User: The target is a putative addiction module antidote protein from Parachlamydiaceae.

Target sequence: MRKLQSYKEQLVERLKDSEYASAYLKACLDESFETNDIGVFQLAIRNVVEAHGGMTEISSKIDVNRESFYKSLSEKGNAKFFTLANAIKACGLEMDFHPIGV

Starting binder sequence: SKARRRIKPDVLKDPLESLAKALAEQAEAEEDPEAKAKLEALRDEVQKEIKKVKEIIARIKSDEAWDKVRDPYLKFLFKKERTLMRLQGEYAQ

Predicted starting complex, target first:
């Protein structure tokens, strides 16, 4: 009998902490830029959504179809920027800009 | 201003140890020798990173010093755990 959560469940539990989720999204966005692969960032947002209410609640908050939202946050998804930004805000996080070097 | 919790070194070290364990368990169950070898190589890479993190934790003298050096270790963790989760089929859709 297994006594431990699945690895994904352990990650989702860590992402309930907003400071951790913020660092997670930042690191994954950086990797998306380094690899020219938005799928890394989209999958990261999907995991954060799961930690901060789940697909049904978050898609309802941002007034999008749940199935379309889920598919857009996949490795091969094509989420629109406003979808990504609204999902992040619905999870209690916001994007901010800083000059390079600060 | 508000008091915010910093990301402590344990929130990096503990997931890395869990990741190494998960990779070892999956490698042990893997029947294909080439796939098994890849999983073992990933586990070994994560274990080397754990040693580096323990050495950094032992030398860090302030929260500010940790904040300056932590990002590459977080990126490593998040990249390798994404690889494991892909291998486990979590991203098949």
């Amino acid at each position: 009998m297994r006594k431990l959560q699945s690895y994904k469940e352990q990650l989702v539990e860590r992402l309930k902490d907003s400071e951790y989720a913020s660092a997670y999204l930042k690191a994954c966005l950086d990797e998306s830029f380094e690899t020219n692969d938005i799928g890394v960032f989209q999958l990261a947002i999907r995991n954060v959504v799961e930690a901060h209410g789940g697909m049904t609640e978050i898609s309802s908050k941002i007034d999008v179809n749940r199935e379309s939202f889920y598919k857009s946050l996949s490795e091969k998804g094509n989420a629109k920027f406003f979808t990504l930004a609204n999902a992040i805000k619905a999870c209690g996080l916001e994007m901010d800009f800083h000059p390079i070097g600060v | 201003s508000k008091a915010r919790r910093r990301i402590k070194p344990d929130v990096l070290k503990d997931p890395l140890e869990s990741l190494a364990k998960a990779l070892a368990e999956q490698a042990e169950a893997e029947e294909d020798p080439e796939a098994k070898a890849k999983l073992e190589a990933l586990r070994d890479e994560v274990q080397k990173e754990i040693k580096k993190v323990k050495e950094i934790i032992a030398r860090i003298k302030s929260d500010e010093a940790w904040d300056k050096v932590r990002d590459p270790y977080l990126k490593f963790l998040f990249k390798k755990e994404r690889t494991l989760m892909r291998l486990q089929g979590e991203y098949a859709q």

Expert: All structures and binding outcomes here are computer predictions, not measurements.

User: What do F78R, R86Y and Y91T do to the binder?

Expert: Predicted affinity falls sharply. In the parent sequence, Phe78 lies against the target's Tyr20, Tyr24 and Ala27, Arg86 forms a salt bridge with its Glu75, and Tyr91 contacts its Leu43 and Asn47. The variant has no reliable pose, though burying a charge in that first, hydrophobic patch is plausibly costly.

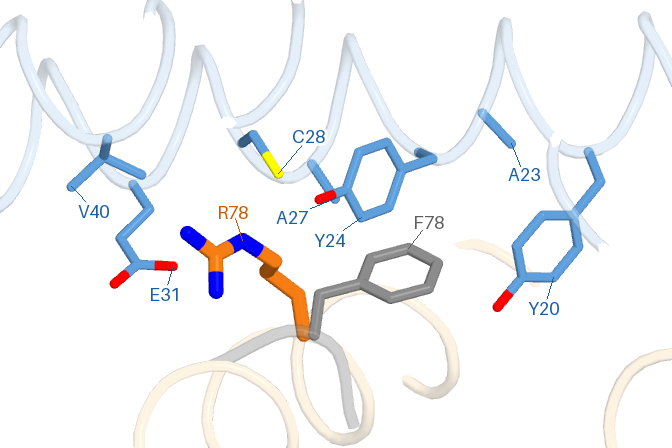
F78R near the target's Tyr20, Tyr24 and Ala27, with the old side chain gray, the new one orange and target residues blue. In every panel, a dashed line is a polar contact in that particular model; the discussion ignores those that don't recur across predictions.

User: What about L19F, R82K and Q93Y?

Expert: These are predicted to destabilize the complex severely, leaving its arrangement uncertain. Originally, Leu19 rests on target Tyr7, Gln93 is peripheral, and Arg82 pairs with target Glu31 while covering Val40. Lysine keeps the charge but may not reproduce arginine's reach and flat tip.

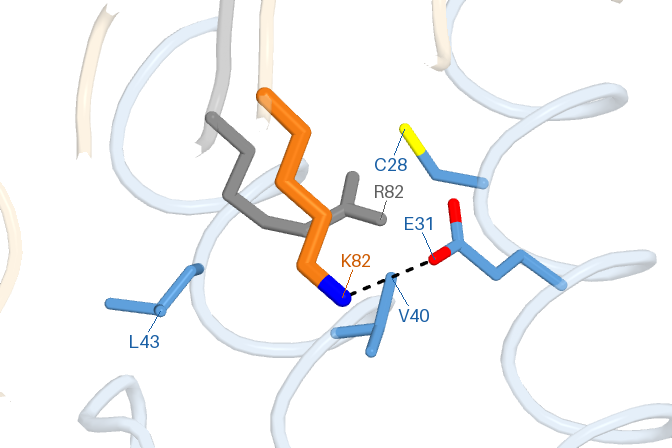
R82K with the target's Glu31, Val40 and Leu43.

User: And R5K, A22I and E90K?

Expert: This variant is predicted to bind more weakly. Lys5 only grazes the target, and Ile22 gains contact with target Tyr7 while binder Met85 loses it. Position 90 leaves target Lys8, probably because two lysines repel.

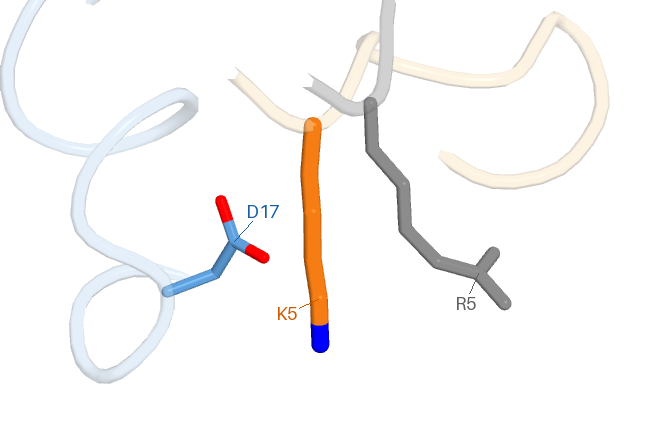
R5K beside the target's Asp17.

User: How do L77A, M85A and R86D fare?

Expert: Predicted affinity decreases greatly, and no trustworthy pose emerges. Leu77 makes little contact, but Met85 covers the target's Tyr7, Lys8 and Leu11, which alanine could hardly do. Asp86 would also put a negative charge where arginine pairs with target Glu75.

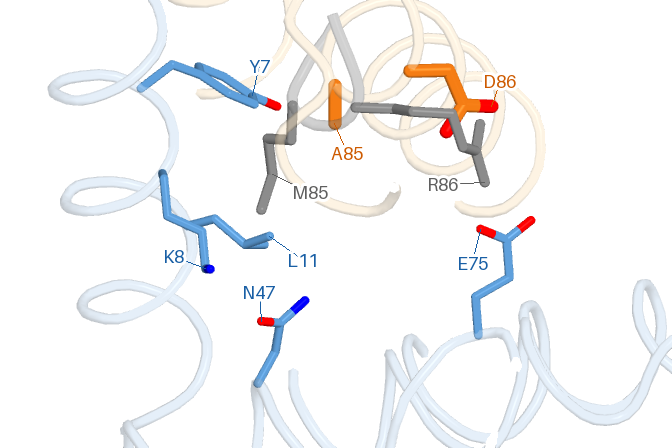
M85A and R86D with the target's Tyr7, Lys8, Leu11 and Glu75.

User: What happens with S18I, K79T and Y91W?

Expert: The variant is less likely to bind, by the model. Ile18 trades a hydrogen bond to target Gln10 for packing on Tyr7 and Gln10, while Thr79 makes the opposite trade at target Glu31. Trp91 keeps target Leu43 and gains a backbone hydrogen bond with Arg46, but loses the bond to Asn47. Binder Lys75 also leaves target Asp30, so these lost polar contacts may outweigh the gains.

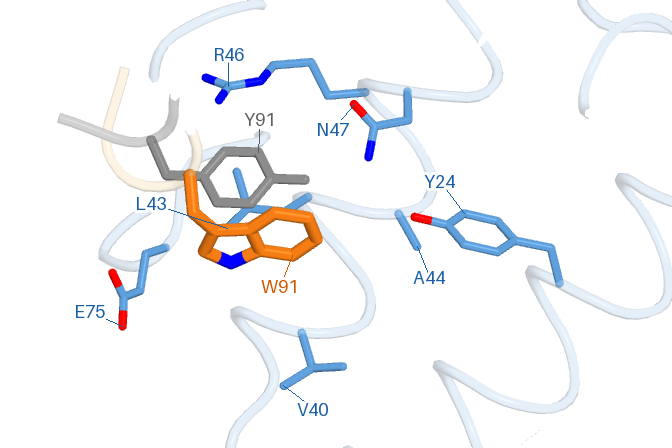
Y91W among the target's Leu43, Arg46 and Asn47.

User: What about A22G, E81D and E90P?

Expert: Predicted affinity falls steeply, with no dependable pose. The parent's Glu81 hydrogen-bonds to target Tyr7, touches Leu11 and pairs with Arg14, a lot for the shorter aspartate to reach. Glycine could also loosen the binder's first helix, and proline removes the acidic side chain beside target Lys8.

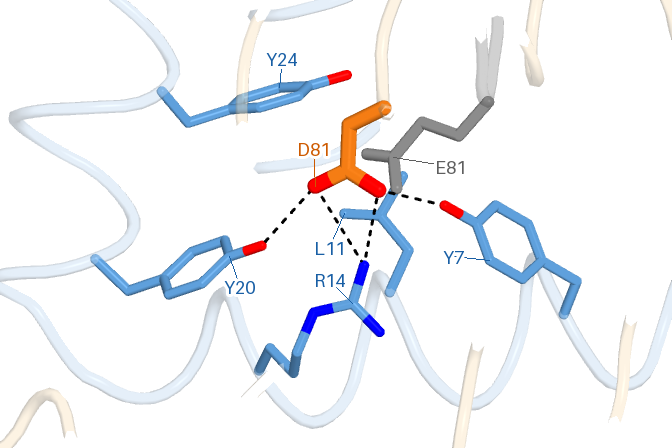
E81D with the target's Tyr7, Leu11 and Arg14.

User: And V11I, K75H and L84N?

Expert: They are predicted to destabilize the complex substantially. Ile11 loses valine's contact with target Tyr20, and the polar Asn84 only brushes target Tyr7. His75 still lies against the target's Ala27 and Asp30, but this mostly neutral side chain forms no salt bridge. Both packing and charge pairing appear to suffer.

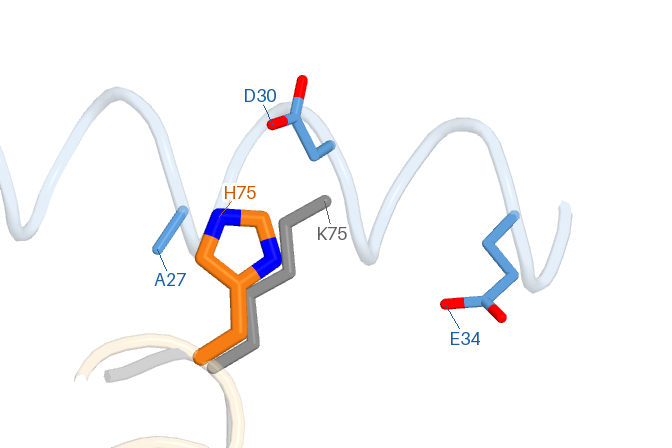
K75H near the target's Ala27, Asp30 and Glu34.

User: What do L19T, R86K and E90D do?

Expert: The variant is predicted to bind far more weakly. Thr19 still meets target Tyr7 and Lys86 still pairs with target Glu75, but the shorter Asp90 loses target Lys8. The binder's Lys75 salt bridge and Tyr91 hydrogen bond also disappear, suggesting that modest substitutions can together shift the wider fit.

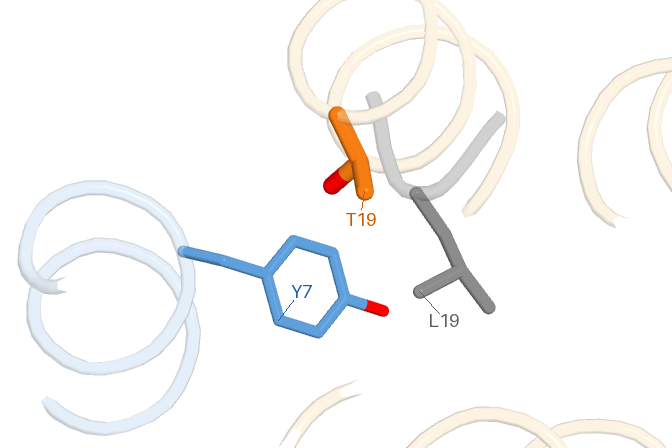
L19T beside the target's Tyr7.

User: How about R4G, I7E and P15W?

Expert: Predicted affinity decreases markedly. Position 4 has no lasting contact either way. Glu7 loses isoleucine's contact with target Glu19, possibly through repulsion. The bulky Trp15 sits on target Tyr20 rather than Arg14 and may crowd out binder Val11, which loses that tyrosine.

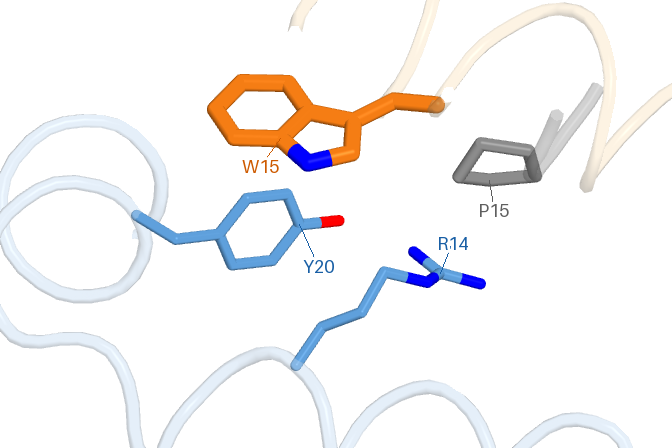
P15W with the target's Arg14 and Tyr20.

User: What happens with R5N, S18Y and Q93N?

Expert: Predicted affinity rises, and this becomes the parent sequence. Tyr18 replaces serine's hydrogen bond to target Gln10 with ring packing against Tyr7 and Gln10, and binder Ala22 also settles onto Tyr7. Positions 5 and 93 previously only skimmed the target; now Asn5 contacts its Ala23 and Asn93 makes a backbone hydrogen bond with its Arg46. Any of these could contribute.

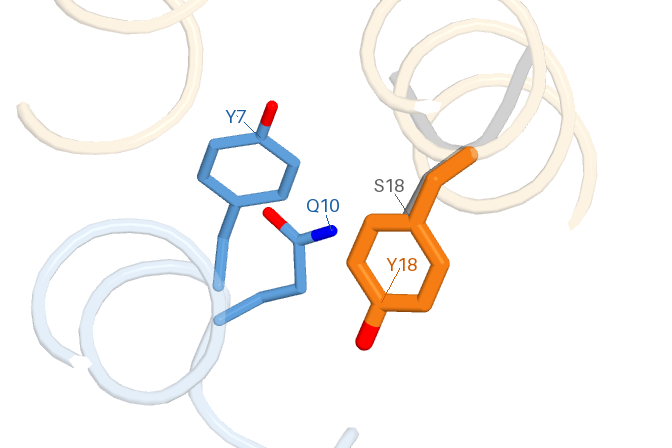
S18Y with the target's Tyr7 and Gln10.

User: What about E25Q, E30L and R82L on that parent?

Expert: By the model, binding becomes much less likely. Gln25 gains contact with target Leu4, position 30 stays off the interface, and binder Asn5 leaves target Ala23. Leu82 keeps target Val40 but cannot form the salt bridge with Glu31, which suggests that packing alone is insufficient there.

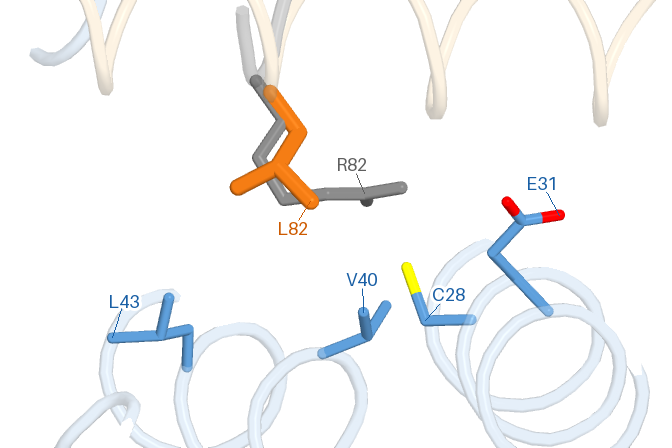
R82L near the target's Glu31 and Val40.

User: And L19F, K79L and Y91P?

Expert: These are predicted to destabilize the complex greatly. Phe19 and Leu79 keep their target partners, Tyr7 and Glu31, although leucine offers that glutamate no opposite charge. Pro91 loses both target Leu43 and Asn47, the likeliest cost. New contacts elsewhere, including a salt bridge from binder Arg70 to target Glu19, do not compensate.

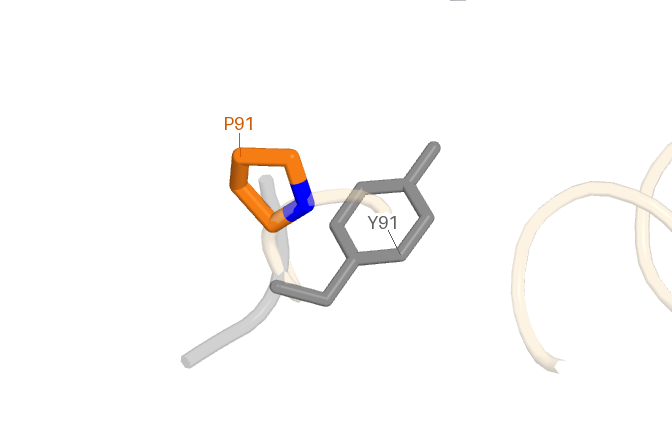
Y91P, with the old binder overlaid on the new pose and no target residue near enough to draw.

User: How do K2L, P15A and M85L fare?

Expert: The variant is predicted to bind more tightly, and all three mutations carry forward into the parent sequence. The contacts do not explain why: Leu2 stays off the interface, Ala15 keeps target Arg14, and Leu85 keeps target Tyr7 and Lys8 but loses Leu11. Alanine may suit the helix better than proline, and leucine is less flexible than methionine.

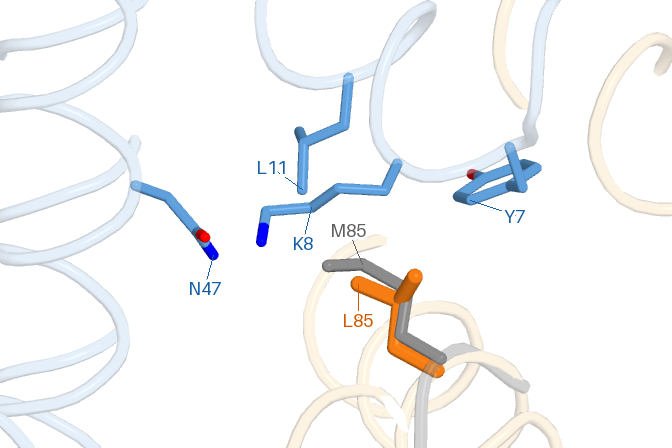
M85L with the target's Tyr7, Lys8 and Leu11.

User: What do L19F, F78D and R82L do?

Expert: Predicted affinity falls drastically, and the model cannot place the binder with confidence. Phe19 enlarges a side chain on target Tyr7. More plausibly damaging, Asp78 brings a charge to the target's Tyr20, Tyr24 and Ala27, while Leu82 removes a partner for its Glu31.

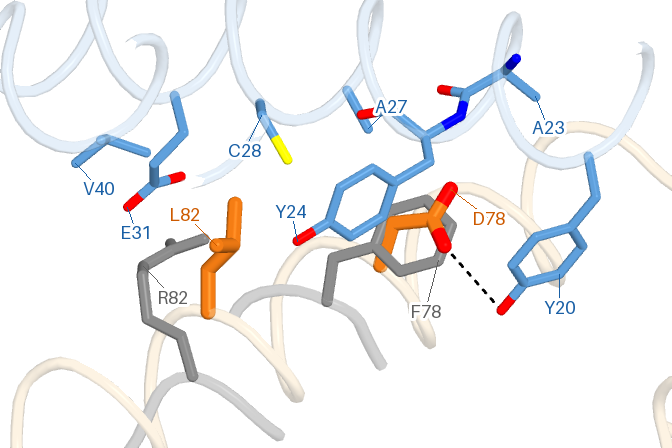
F78D and R82L with the target's Tyr20, Tyr24, Glu31 and Val40.

User: What about K75Q, L77I and L85R?

Expert: Much weaker binding is predicted. Neutral Gln75 gives up salt bridges to the target's Asp30 and Glu34, while position 77 remains marginal. Arg85 gains a hydrogen bond to target Asn47, but leaves Tyr7 and sits near the positive Lys8. Lost attraction and added repulsion probably combine.

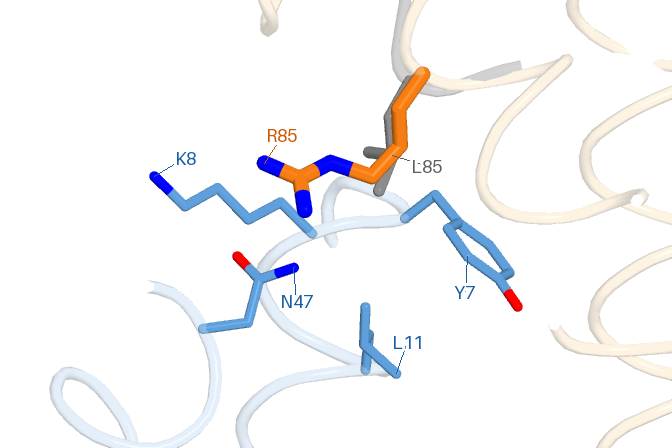
L85R near the target's Tyr7, Lys8 and Asn47.

User: And N5S, Y18F and Y91F?

Expert: Predicted affinity decreases. Ser5 keeps asparagine's hydrogen bond to target Ser22 but shifts its packing from Ser22 and Ala23 to Glu19. Phe18 retains target Tyr7 and Gln10. Phe91 retains target Leu43 but lacks a hydroxyl to bond with Asn47, which may matter, as may binder Lys75 losing target Glu34.

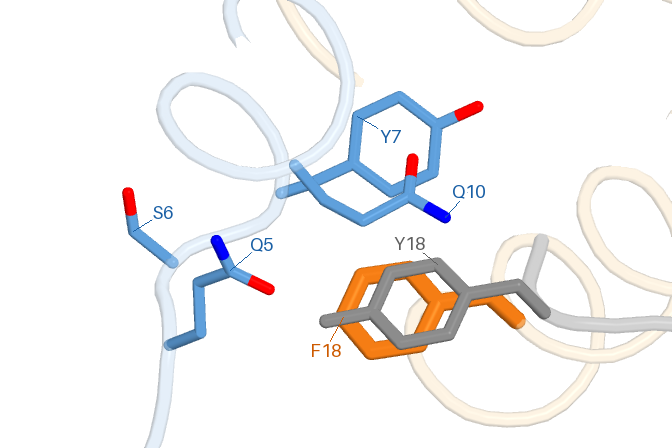
Y18F with the target's Tyr7 and Gln10.

User: What happens with A15M, E81D and E90D?

Expert: They are predicted to destabilize the complex. Met15 still touches target Arg14. Asp81 preserves the bonds to target Tyr7 and Arg14 but loses Leu11, and Asp90 scarcely reaches target Lys8. Length therefore seems to matter at these acidic positions, as well as charge.

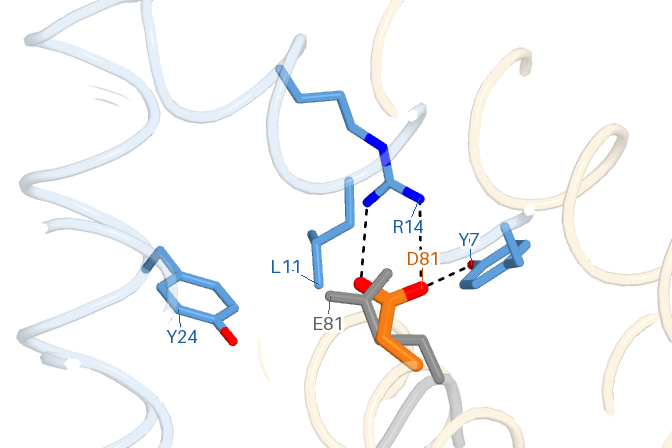
E81D beside the target's Tyr7, Leu11 and Arg14.

User: How about Y18R, F78G and L85M?

Expert: This variant is less likely to bind, by the model. Arg18 only grazes the target's Tyr7 and Gln10, and Gly78 vacates its hydrophobic patch. Met85 regains target Leu11 and binder Leu74 meets target Ala23 and Ala27, but these apparently do not replace the lost rings.

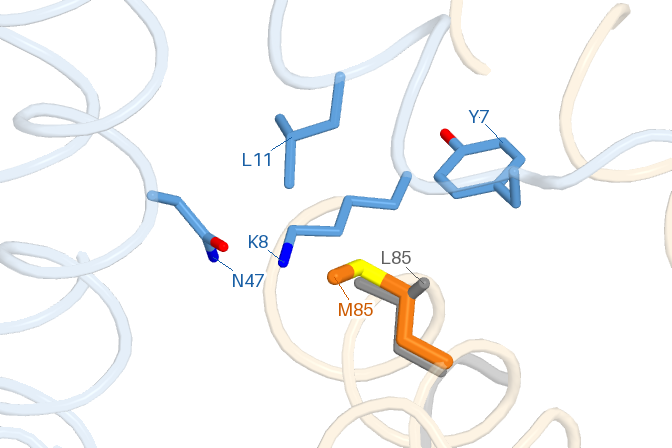
L85M with the target's Tyr7, Lys8 and Leu11.

User: What do N5G, L19F and F78I do?

Expert: Predicted affinity is essentially unchanged, and the parent sequence stays. Gly5 exchanges its contacts with target Ser22 and Ala23 for a backbone hydrogen bond with Glu19. Phe19 stays on target Tyr7, so it probably does not explain the earlier losses by itself. Ile78 retains only target Tyr24, while the binder's Leu74 and Lys75 pick up Ala23 and Ala27. A smaller hydrophobic residue seems tolerable here when neighbors fill in.

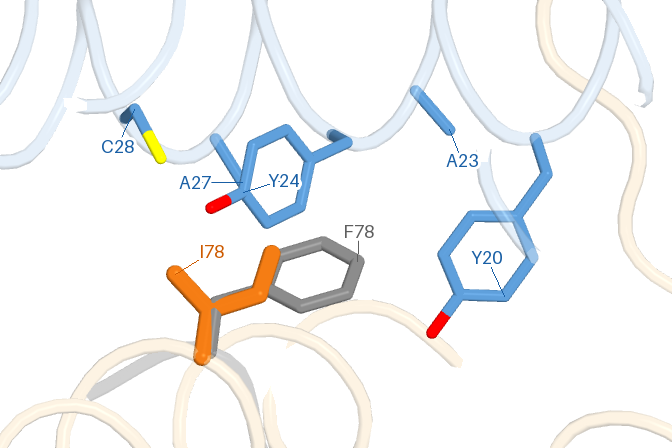
F78I near the target's Tyr20, Tyr24 and Ala27.

User: Which design is best overall?

Expert: The one carrying K2L, R5N, P15A, S18Y, M85L and Q93N. It is predicted to bind far more tightly than the starting binder, with a confidently modelled interface.

Final binder sequence: SLARNRIKPDVLKDALEYLAKALAEQAEAEEDPEAKAKLEALRDEVQKEIKKVKEIIARIKSDEAWDKVRDPYLKFLFKKERTLLRLQGEYAN

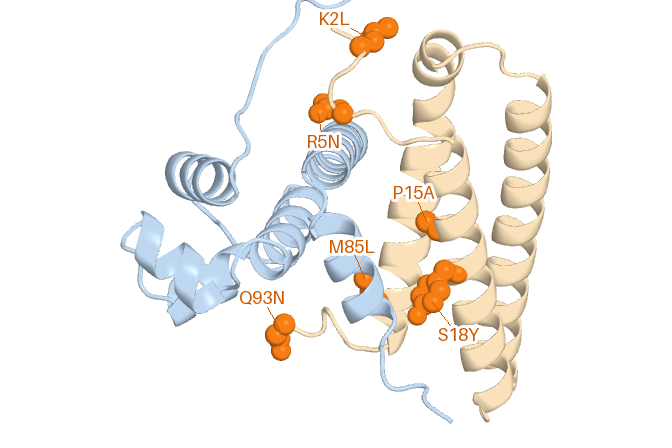
The whole final complex, with the target pale blue, the binder pale orange and side chains that differ from the start as orange spheres.

User: What does this target want from a binder?

Expert: The predictions favor hydrophobic cover on its exposed tyrosines, flanked by matched charges. Since the mutations come in groups, each position's preference is an inference.

Target Tyr7 is the hub, surrounded by the binder's Tyr18, Leu19, Ala22, Glu81, Leu84 and Leu85. An aromatic ring appears to suit position 18, and leucine position 85. The target's Tyr20, Tyr24 and Ala27 call for a hydrophobic residue at binder position 78, phenylalanine or possibly isoleucine, with Ile7 and Val11 also covering that Tyr20.

On the binder's third helix, the predictions favor Lys75 facing target Asp30 and Glu34, Arg82 facing Glu31, Arg86 facing Glu75, and Glu81 facing Arg14. In the binder's loops, Glu90 reaches target Lys8, and Tyr91 supplies both a ring for target Leu43 and a hydroxyl for Asn47. Asparagines at 5 and 93 add hydrogen bonds at the edges.

The predictions argue against a charge at binder position 78, positive side chains near target Lys8, shortening the glutamates at 81 and 90, neutralizing 75 or 82, and replacing Tyr91.